Scientist: The target is an integrase from Marinobacteraceae: MQLDRVLENLDFRRLQPNERKRYINRIHNVVVVIEKRFPEVVRPDQIKLKHAQYFRNVWLPNHSASERTRQEHMRALGLLVMALGRDQSWLGALGITQPKGRGGRPTSVGVKKQKP

The starting design is a 70-residue minibinder: MSPEMERMMEELRALLDEIMRKIDELEALGSGPEAEALNREIDRMFAELNRMLQEFVRKFGPGPDPFAPQ

In silico complex, binder last:
């Protein structure tokens, strides 16, 4: 799945190039999981809440080797939701209601600018 | 493949499909007490699915993914 246009919504400027590549690879891995289960999903705009919920509630609990790996996947899922321009209802439904990435903790990745 | 394994995989897939339909309904409802009730139902259905997955793995090992396209 092509994510180039979607990933342009994210601000990676605070990351070293190898860190940026790692974050992007993790976002791609989330999307690959969704594509494998839901082969009808072939473009980013087709990713619905149910696909994200599958990753969060079914795939992730059964494929996390460590708590650190789980947190990395949760961060990647949150970044995907932000890149897709989805709203607060998604964050609540996915359990991403904590403001760590937005207000309270240093995160190296934000949302650039909201353009219609 | 054992008939029990195949039956459990079918049950897991069917429950997941039903959960997916309920999430589509939740998105259409938006907010309010009906949406809150549906969200709680979806949470219970995920808990049931994960309980069934744990039993599946206990019986047949972690190797087979019941949701993989195979």

Where do they meet?

Colleague: On a mostly helical patch of the target, where basic Arg37, Lys48 and Lys50 lie near hydrophobic Phe38, Leu49, Tyr54 and Val58 and polar Gln53 and Asn57. The binder covers it with two helices and a loop. All structures and outcomes here come from computation, with no affinity measured.

Scientist: In the binder's first helix, Asp24 lies against target Lys50 and forms a salt bridge with it. What about aspartate 24 to lysine?

Colleague: Predicted binding is weaker, and the variant has no reliable pose. The likely cause is that a positive charge now faces another, replacing attraction with repulsion.

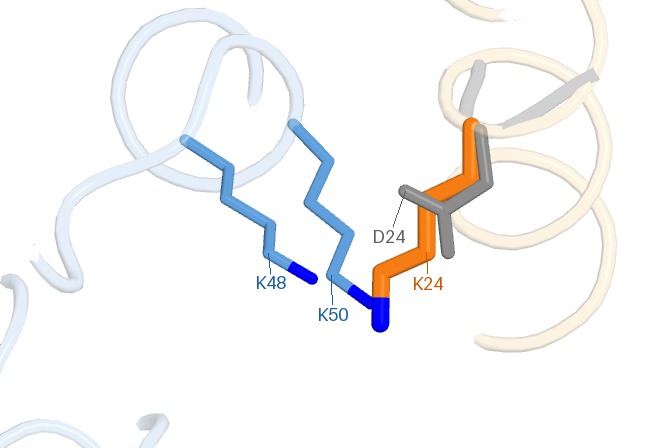
Aspartate 24 (gray) to lysine (orange), overlaid on the parent's pose, with target Lys48 and Lys50 (blue). Dashes in these pictures mark polar contacts in a single prediction; the text goes by what most predictions agree on, which may be fewer bonds.

Scientist: Phe67, in the binder's loop, rests on target Val58. What does phenylalanine 67 to glycine do?

Colleague: It brings a predicted loss and leaves the binder's placement uncertain. Glycine offers no side chain to cover the valine and probably loosens the loop.

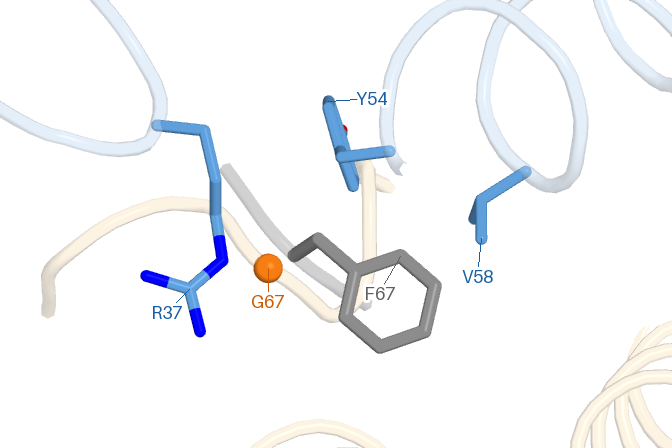
Phenylalanine 67 to glycine, overlaid on the parent's pose, with target Arg37, Tyr54 and Val58.

Scientist: And phenylalanine 46 to alanine, in the second helix? That ring lies across target Gln53, Asn57 and Val58.

Colleague: This variant is predicted to bind more weakly. No dependable pose emerges, but a methyl group presumably cannot span what the ring covers.

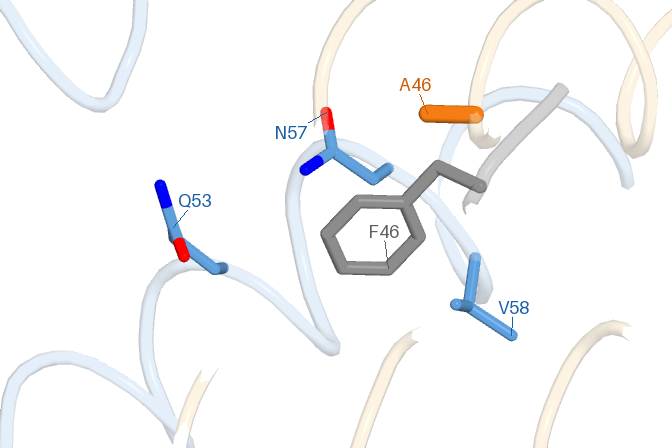
Phenylalanine 46 to alanine, with target Gln53, Asn57 and Val58.

Scientist: Back at the partner of target Lys50, how does aspartate 24 to tryptophan fare?

Colleague: The predicted loss is large, again without a trustworthy pose. Tryptophan cannot form the salt bridge, and its bulk may be hard to accommodate. The starting design remains the parent.

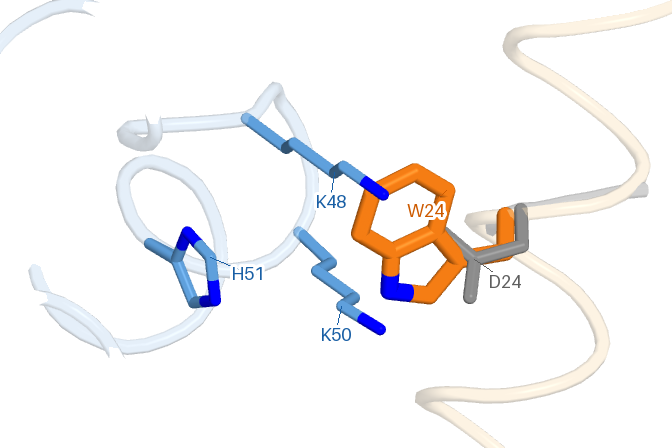
Aspartate 24 to tryptophan, overlaid on the parent's pose, with target Lys48, Lys50 and His51.

Scientist: Asn39, in the binder's second helix, has no consistent contact with the target. What about asparagine 39 to leucine?

Colleague: Predicted binding is much stronger, and this variant becomes the parent. Leu39 settles against target Ala93, which probably extends the interface by burying more nonpolar surface.

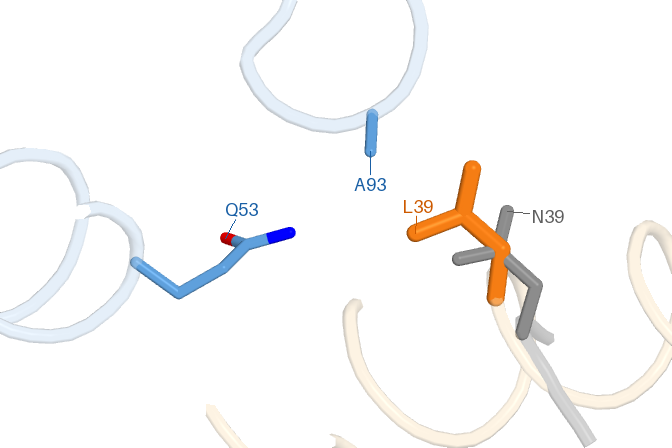
Asparagine 39 to leucine, with target Gln53 and Ala93.

Scientist: With that leucine against target Ala93, what follows from leucine 39 to valine?

Colleague: A large predicted loss. Val39 makes no lasting contact, and the backbone of binder Phe67 loses a hydrogen bond to target Arg37. Valine is hydrophobic too, but seems too short to reach.

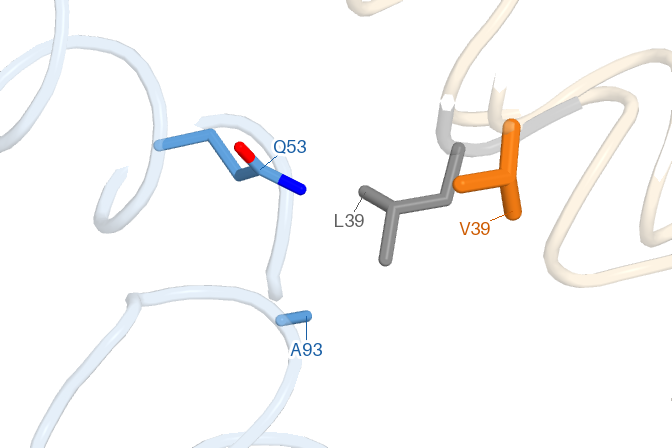
Leucine 39 to valine, with target Gln53 and Ala93.

Scientist: Leu53, on the same binder helix, only grazes target Asn62. What about leucine 53 to lysine?

Colleague: Predicted binding is essentially unchanged, so the parent stays. Lysine also just brushes Asn62, which suggests a tolerant position at the rim. Binder Asp24 adds a salt bridge to target Lys48, without evident net benefit.

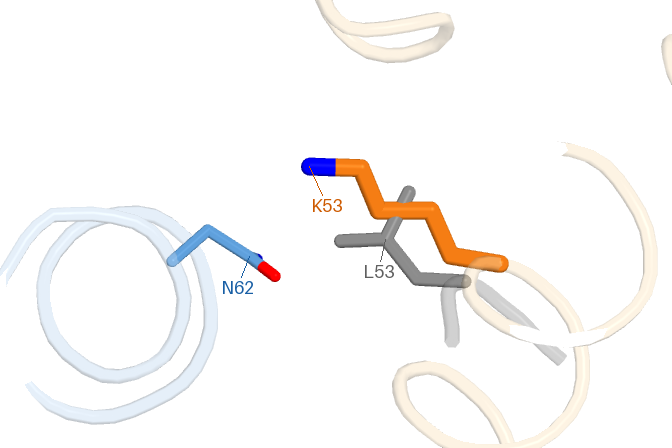
Leucine 53 to lysine, with target Asn62.

Scientist: In the binder's first helix, Glu27 leans on target Leu49. How does glutamate 27 to aspartate do?

Colleague: It is predicted to bind more weakly. Asp27 only skims target Leu49 and Trp90. The charge is the same, so the missing methylene, and the reach it provides, probably matters.

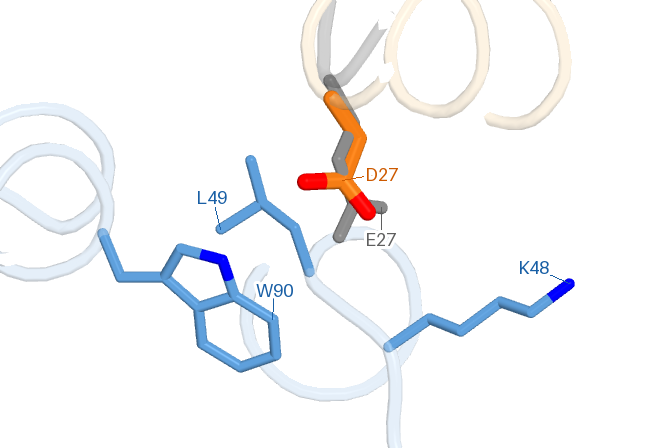
Glutamate 27 to aspartate, with target Lys48, Leu49 and Trp90.

Scientist: What about phenylalanine 46 to threonine, replacing the ring over target Gln53, Asn57 and Val58?

Colleague: Predicted binding is weaker. Thr46 keeps only Asn57, although binder Asp24 gains the bridge to target Lys48. As with alanine, a small side chain apparently leaves too much uncovered.

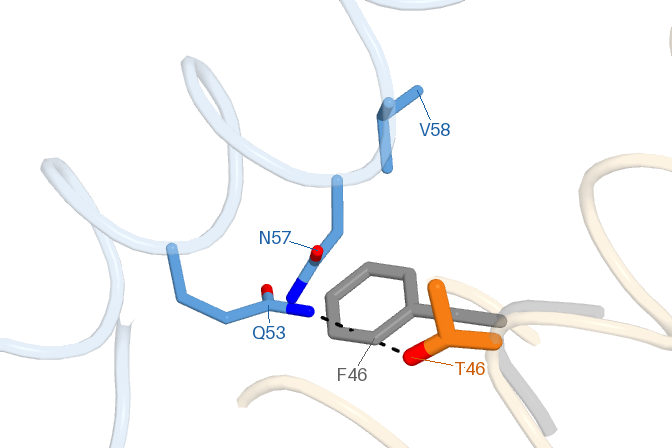
Phenylalanine 46 to threonine, with target Gln53, Asn57 and Val58.

Scientist: Ile23, in the binder's first helix, nestles among target Leu49, Lys50 and Gln53. What does isoleucine 23 to valine do?

Colleague: The variant is predicted to bind much more tightly and becomes the parent, carrying both Val23 and Leu39. Valine touches the same three residues, and binder Asp24 gains the bridge to target Lys48. Less bulk may let the helix seat better. The bridge alone is an unlikely explanation, since it also appears in variants that do not improve.

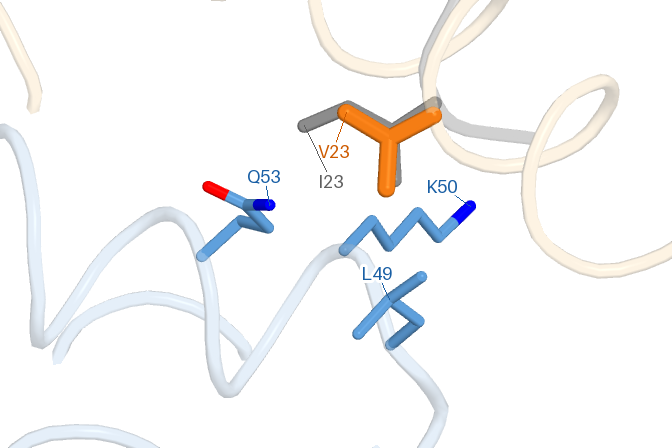
Isoleucine 23 to valine, with target Leu49, Lys50 and Gln53.

Scientist: Binder Asp24 now pairs with both target Lys48 and Lys50. And aspartate 24 to glycine?

Colleague: Predicted binding is far weaker. Gly24 holds no stable contact, so both bridges go. Like lysine and tryptophan here, it points to a need for negative charge, and glycine may also destabilize the helix.

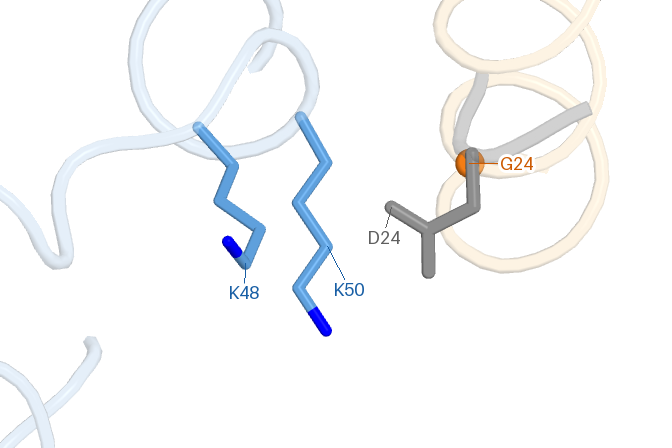
Aspartate 24 to glycine, with target Lys48 and Lys50.

Scientist: How about valine 23 to leucine, where valine meets target Leu49, Lys50 and Gln53?

Colleague: That mutation gives a large predicted loss. Leu23 keeps Lys50 and Gln53 but loses target Leu49. Binder Glu27 loses its packing against that leucine and a hydrogen bond to its backbone, and binder Asp24 loses target Lys48. The binder's own Leu49 now meets target Val58, so the larger side chain may shift how the binder sits.

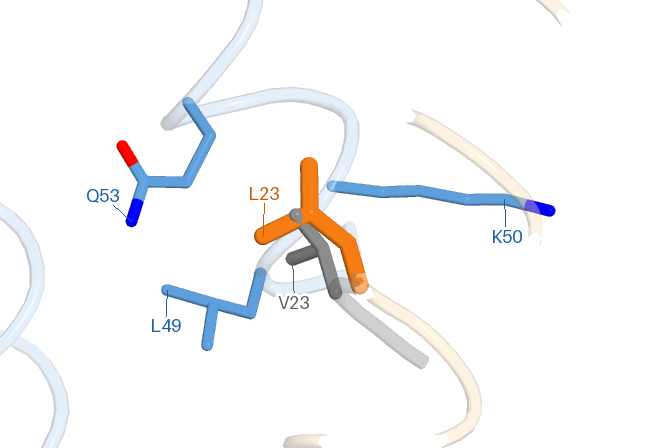
Valine 23 to leucine, with target Leu49, Lys50 and Gln53.

Scientist: At the ring covering target Gln53, Asn57 and Val58, what comes of phenylalanine 46 to tyrosine?

Colleague: Predicted binding stays about level, and the parent keeps phenylalanine. Tyr46 retains all three contacts and adds a hydrogen bond to Gln53. The ring seems to be what counts, while the new bond may only repay the cost of taking the hydroxyl out of water.

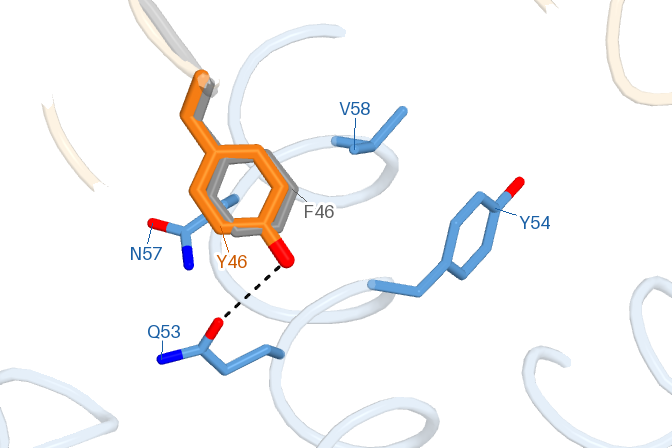
Phenylalanine 46 to tyrosine, with target Gln53, Tyr54, Asn57 and Val58.

Scientist: And leucine 39 to alanine, at the contact with target Ala93?

Colleague: It is predicted to bind more weakly. Ala39 has no persistent contact, though binder Leu49 picks up target Val58. Reach again looks important, but the contacts do not explain why the drop with valine is steeper.

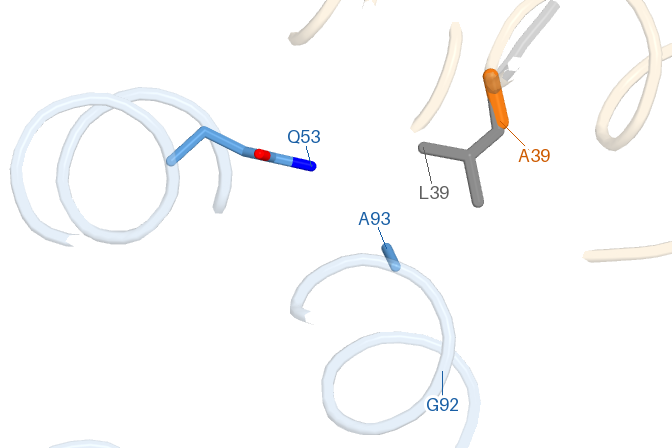
Leucine 39 to alanine, with target Gln53, Gly92 and Ala93.

Scientist: In the parent's first helix, Leu26 sits against target Leu49. What about leucine 26 to asparagine?

Colleague: Predicted binding is much weaker. Asn26 disengages, binder Glu27 loses both interactions with target Leu49, and binder Asp24 loses target Lys48, while binder Leu53 gains target Asn62. A polar amide is a poor partner for leucine, and losing that contact probably unsettles its neighbors.

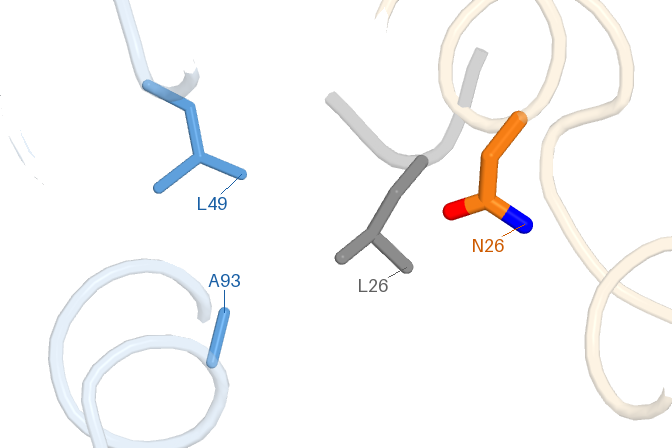
Leucine 26 to asparagine, with target Leu49 and Ala93.

Scientist: Binder Phe67 covers target Val58, and its backbone bonds to target Arg37. How does phenylalanine 67 to glutamate fare?

Colleague: There is a predicted loss. Glu67 makes only glancing contact with target Tyr54 and Val58, and the hydrogen bond is gone. Together with glycine, this suggests the loop needs a hydrophobic anchor.

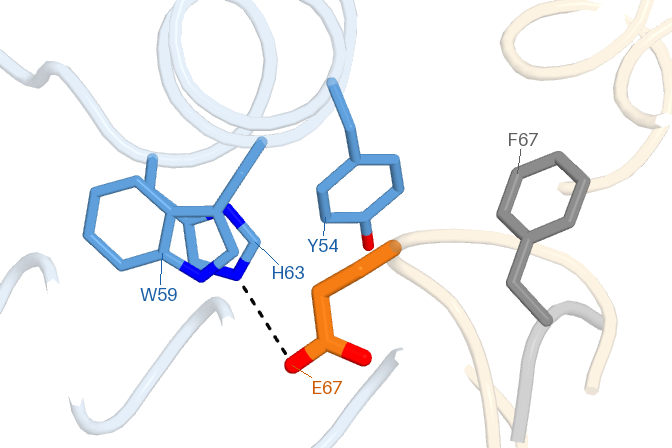
Phenylalanine 67 to glutamate, with the parent overlaid on the variant's pose, beside target Tyr54, Trp59 and His63.

Scientist: Binder Glu27 lies against target Leu49 and Trp90 and hydrogen bonds to that leucine's backbone. What does glutamate 27 to methionine do?

Colleague: The variant is predicted to bind far more weakly. Met27 still touches target Leu49 but loses the hydrogen bond and Trp90. Binder Leu26 and Asp24 also lose target Leu49 and Lys48, respectively. Given the aspartate result, this position appears to need both length and a polar tip.

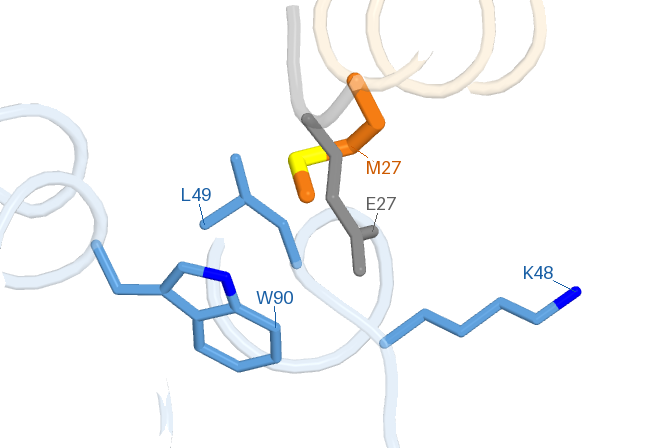
Glutamate 27 to methionine, with target Lys48, Leu49 and Trp90.

Scientist: What about leucine 26 to methionine, also at a contact with target Leu49?

Colleague: Predicted binding is weaker. Met26 only brushes target Leu49 and Gln53, and binder Glu27 loses target Trp90, though binder Leu53 gains target Asn62. Staying nonpolar may limit the damage compared with asparagine, but leucine's branched shape seems to fit better.

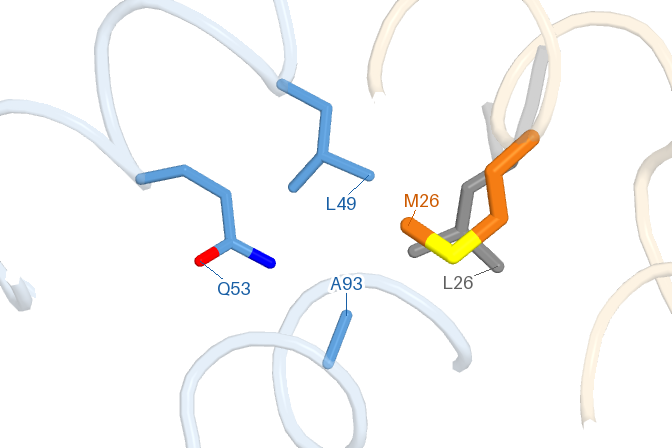
Leucine 26 to methionine, with target Leu49, Gln53 and Ala93.

Scientist: And valine 23 to alanine, where the parent touches target Leu49, Lys50 and Gln53?

Colleague: Predicted binding is about the same, and the parent keeps valine. Ala23 contacts only Lys50, while binder Leu49 gains target Val58. Avoiding bulk here apparently matters more than keeping every contact.

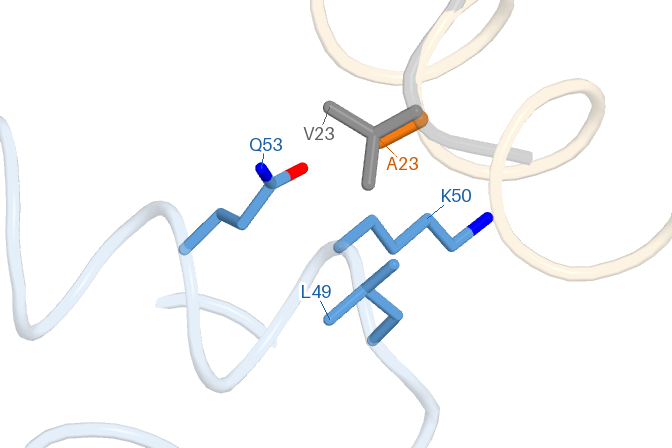
Valine 23 to alanine, with target Leu49, Lys50 and Gln53.

Scientist: Which design is best overall?

Colleague: The one combining asparagine 39 to leucine with isoleucine 23 to valine. Its interface is modelled with confidence, and it is predicted to bind much more tightly than the starting design. Its sequence is: MSPEMERMMEELRALLDEIMRKVDELEALGSGPEAEALLREIDRMFAELNRMLQEFVRKFGPGPDPFAPQ

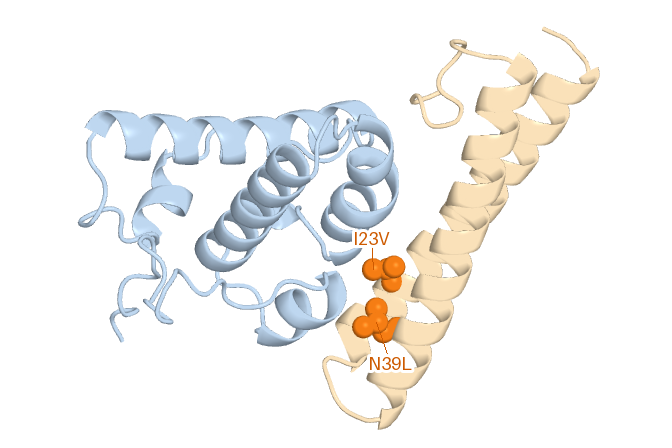
The final complex, with the target pale blue, the binder pale orange, and binder Val23 and Leu39 as orange spheres.

Scientist: So what does this target want from a binder?

Colleague: On the binder's first helix, the predictions favor a small side chain at 23, valine or alanine, and aspartate at 24 facing target Lys48 and Lys50. They favor leucine at 26 and glutamate at 27 to hold target Leu49 by packing and a bond to its backbone. On the second helix they favor leucine at 39, reaching target Ala93, and an aromatic ring at 46 over target Gln53, Asn57 and Val58, while 53 tolerates lysine. In the loop, they favor phenylalanine at 67 against target Val58. Binder Leu16, Met20, Asn50 and Pro69 also make contact, but no variant tests them.

The predictions argue against extra bulk at 23, losing the acid at 24, shrinking 39 or 46, and removing the ring at 67. At 26 and 27, even chemically similar replacements are predicted to weaken binding.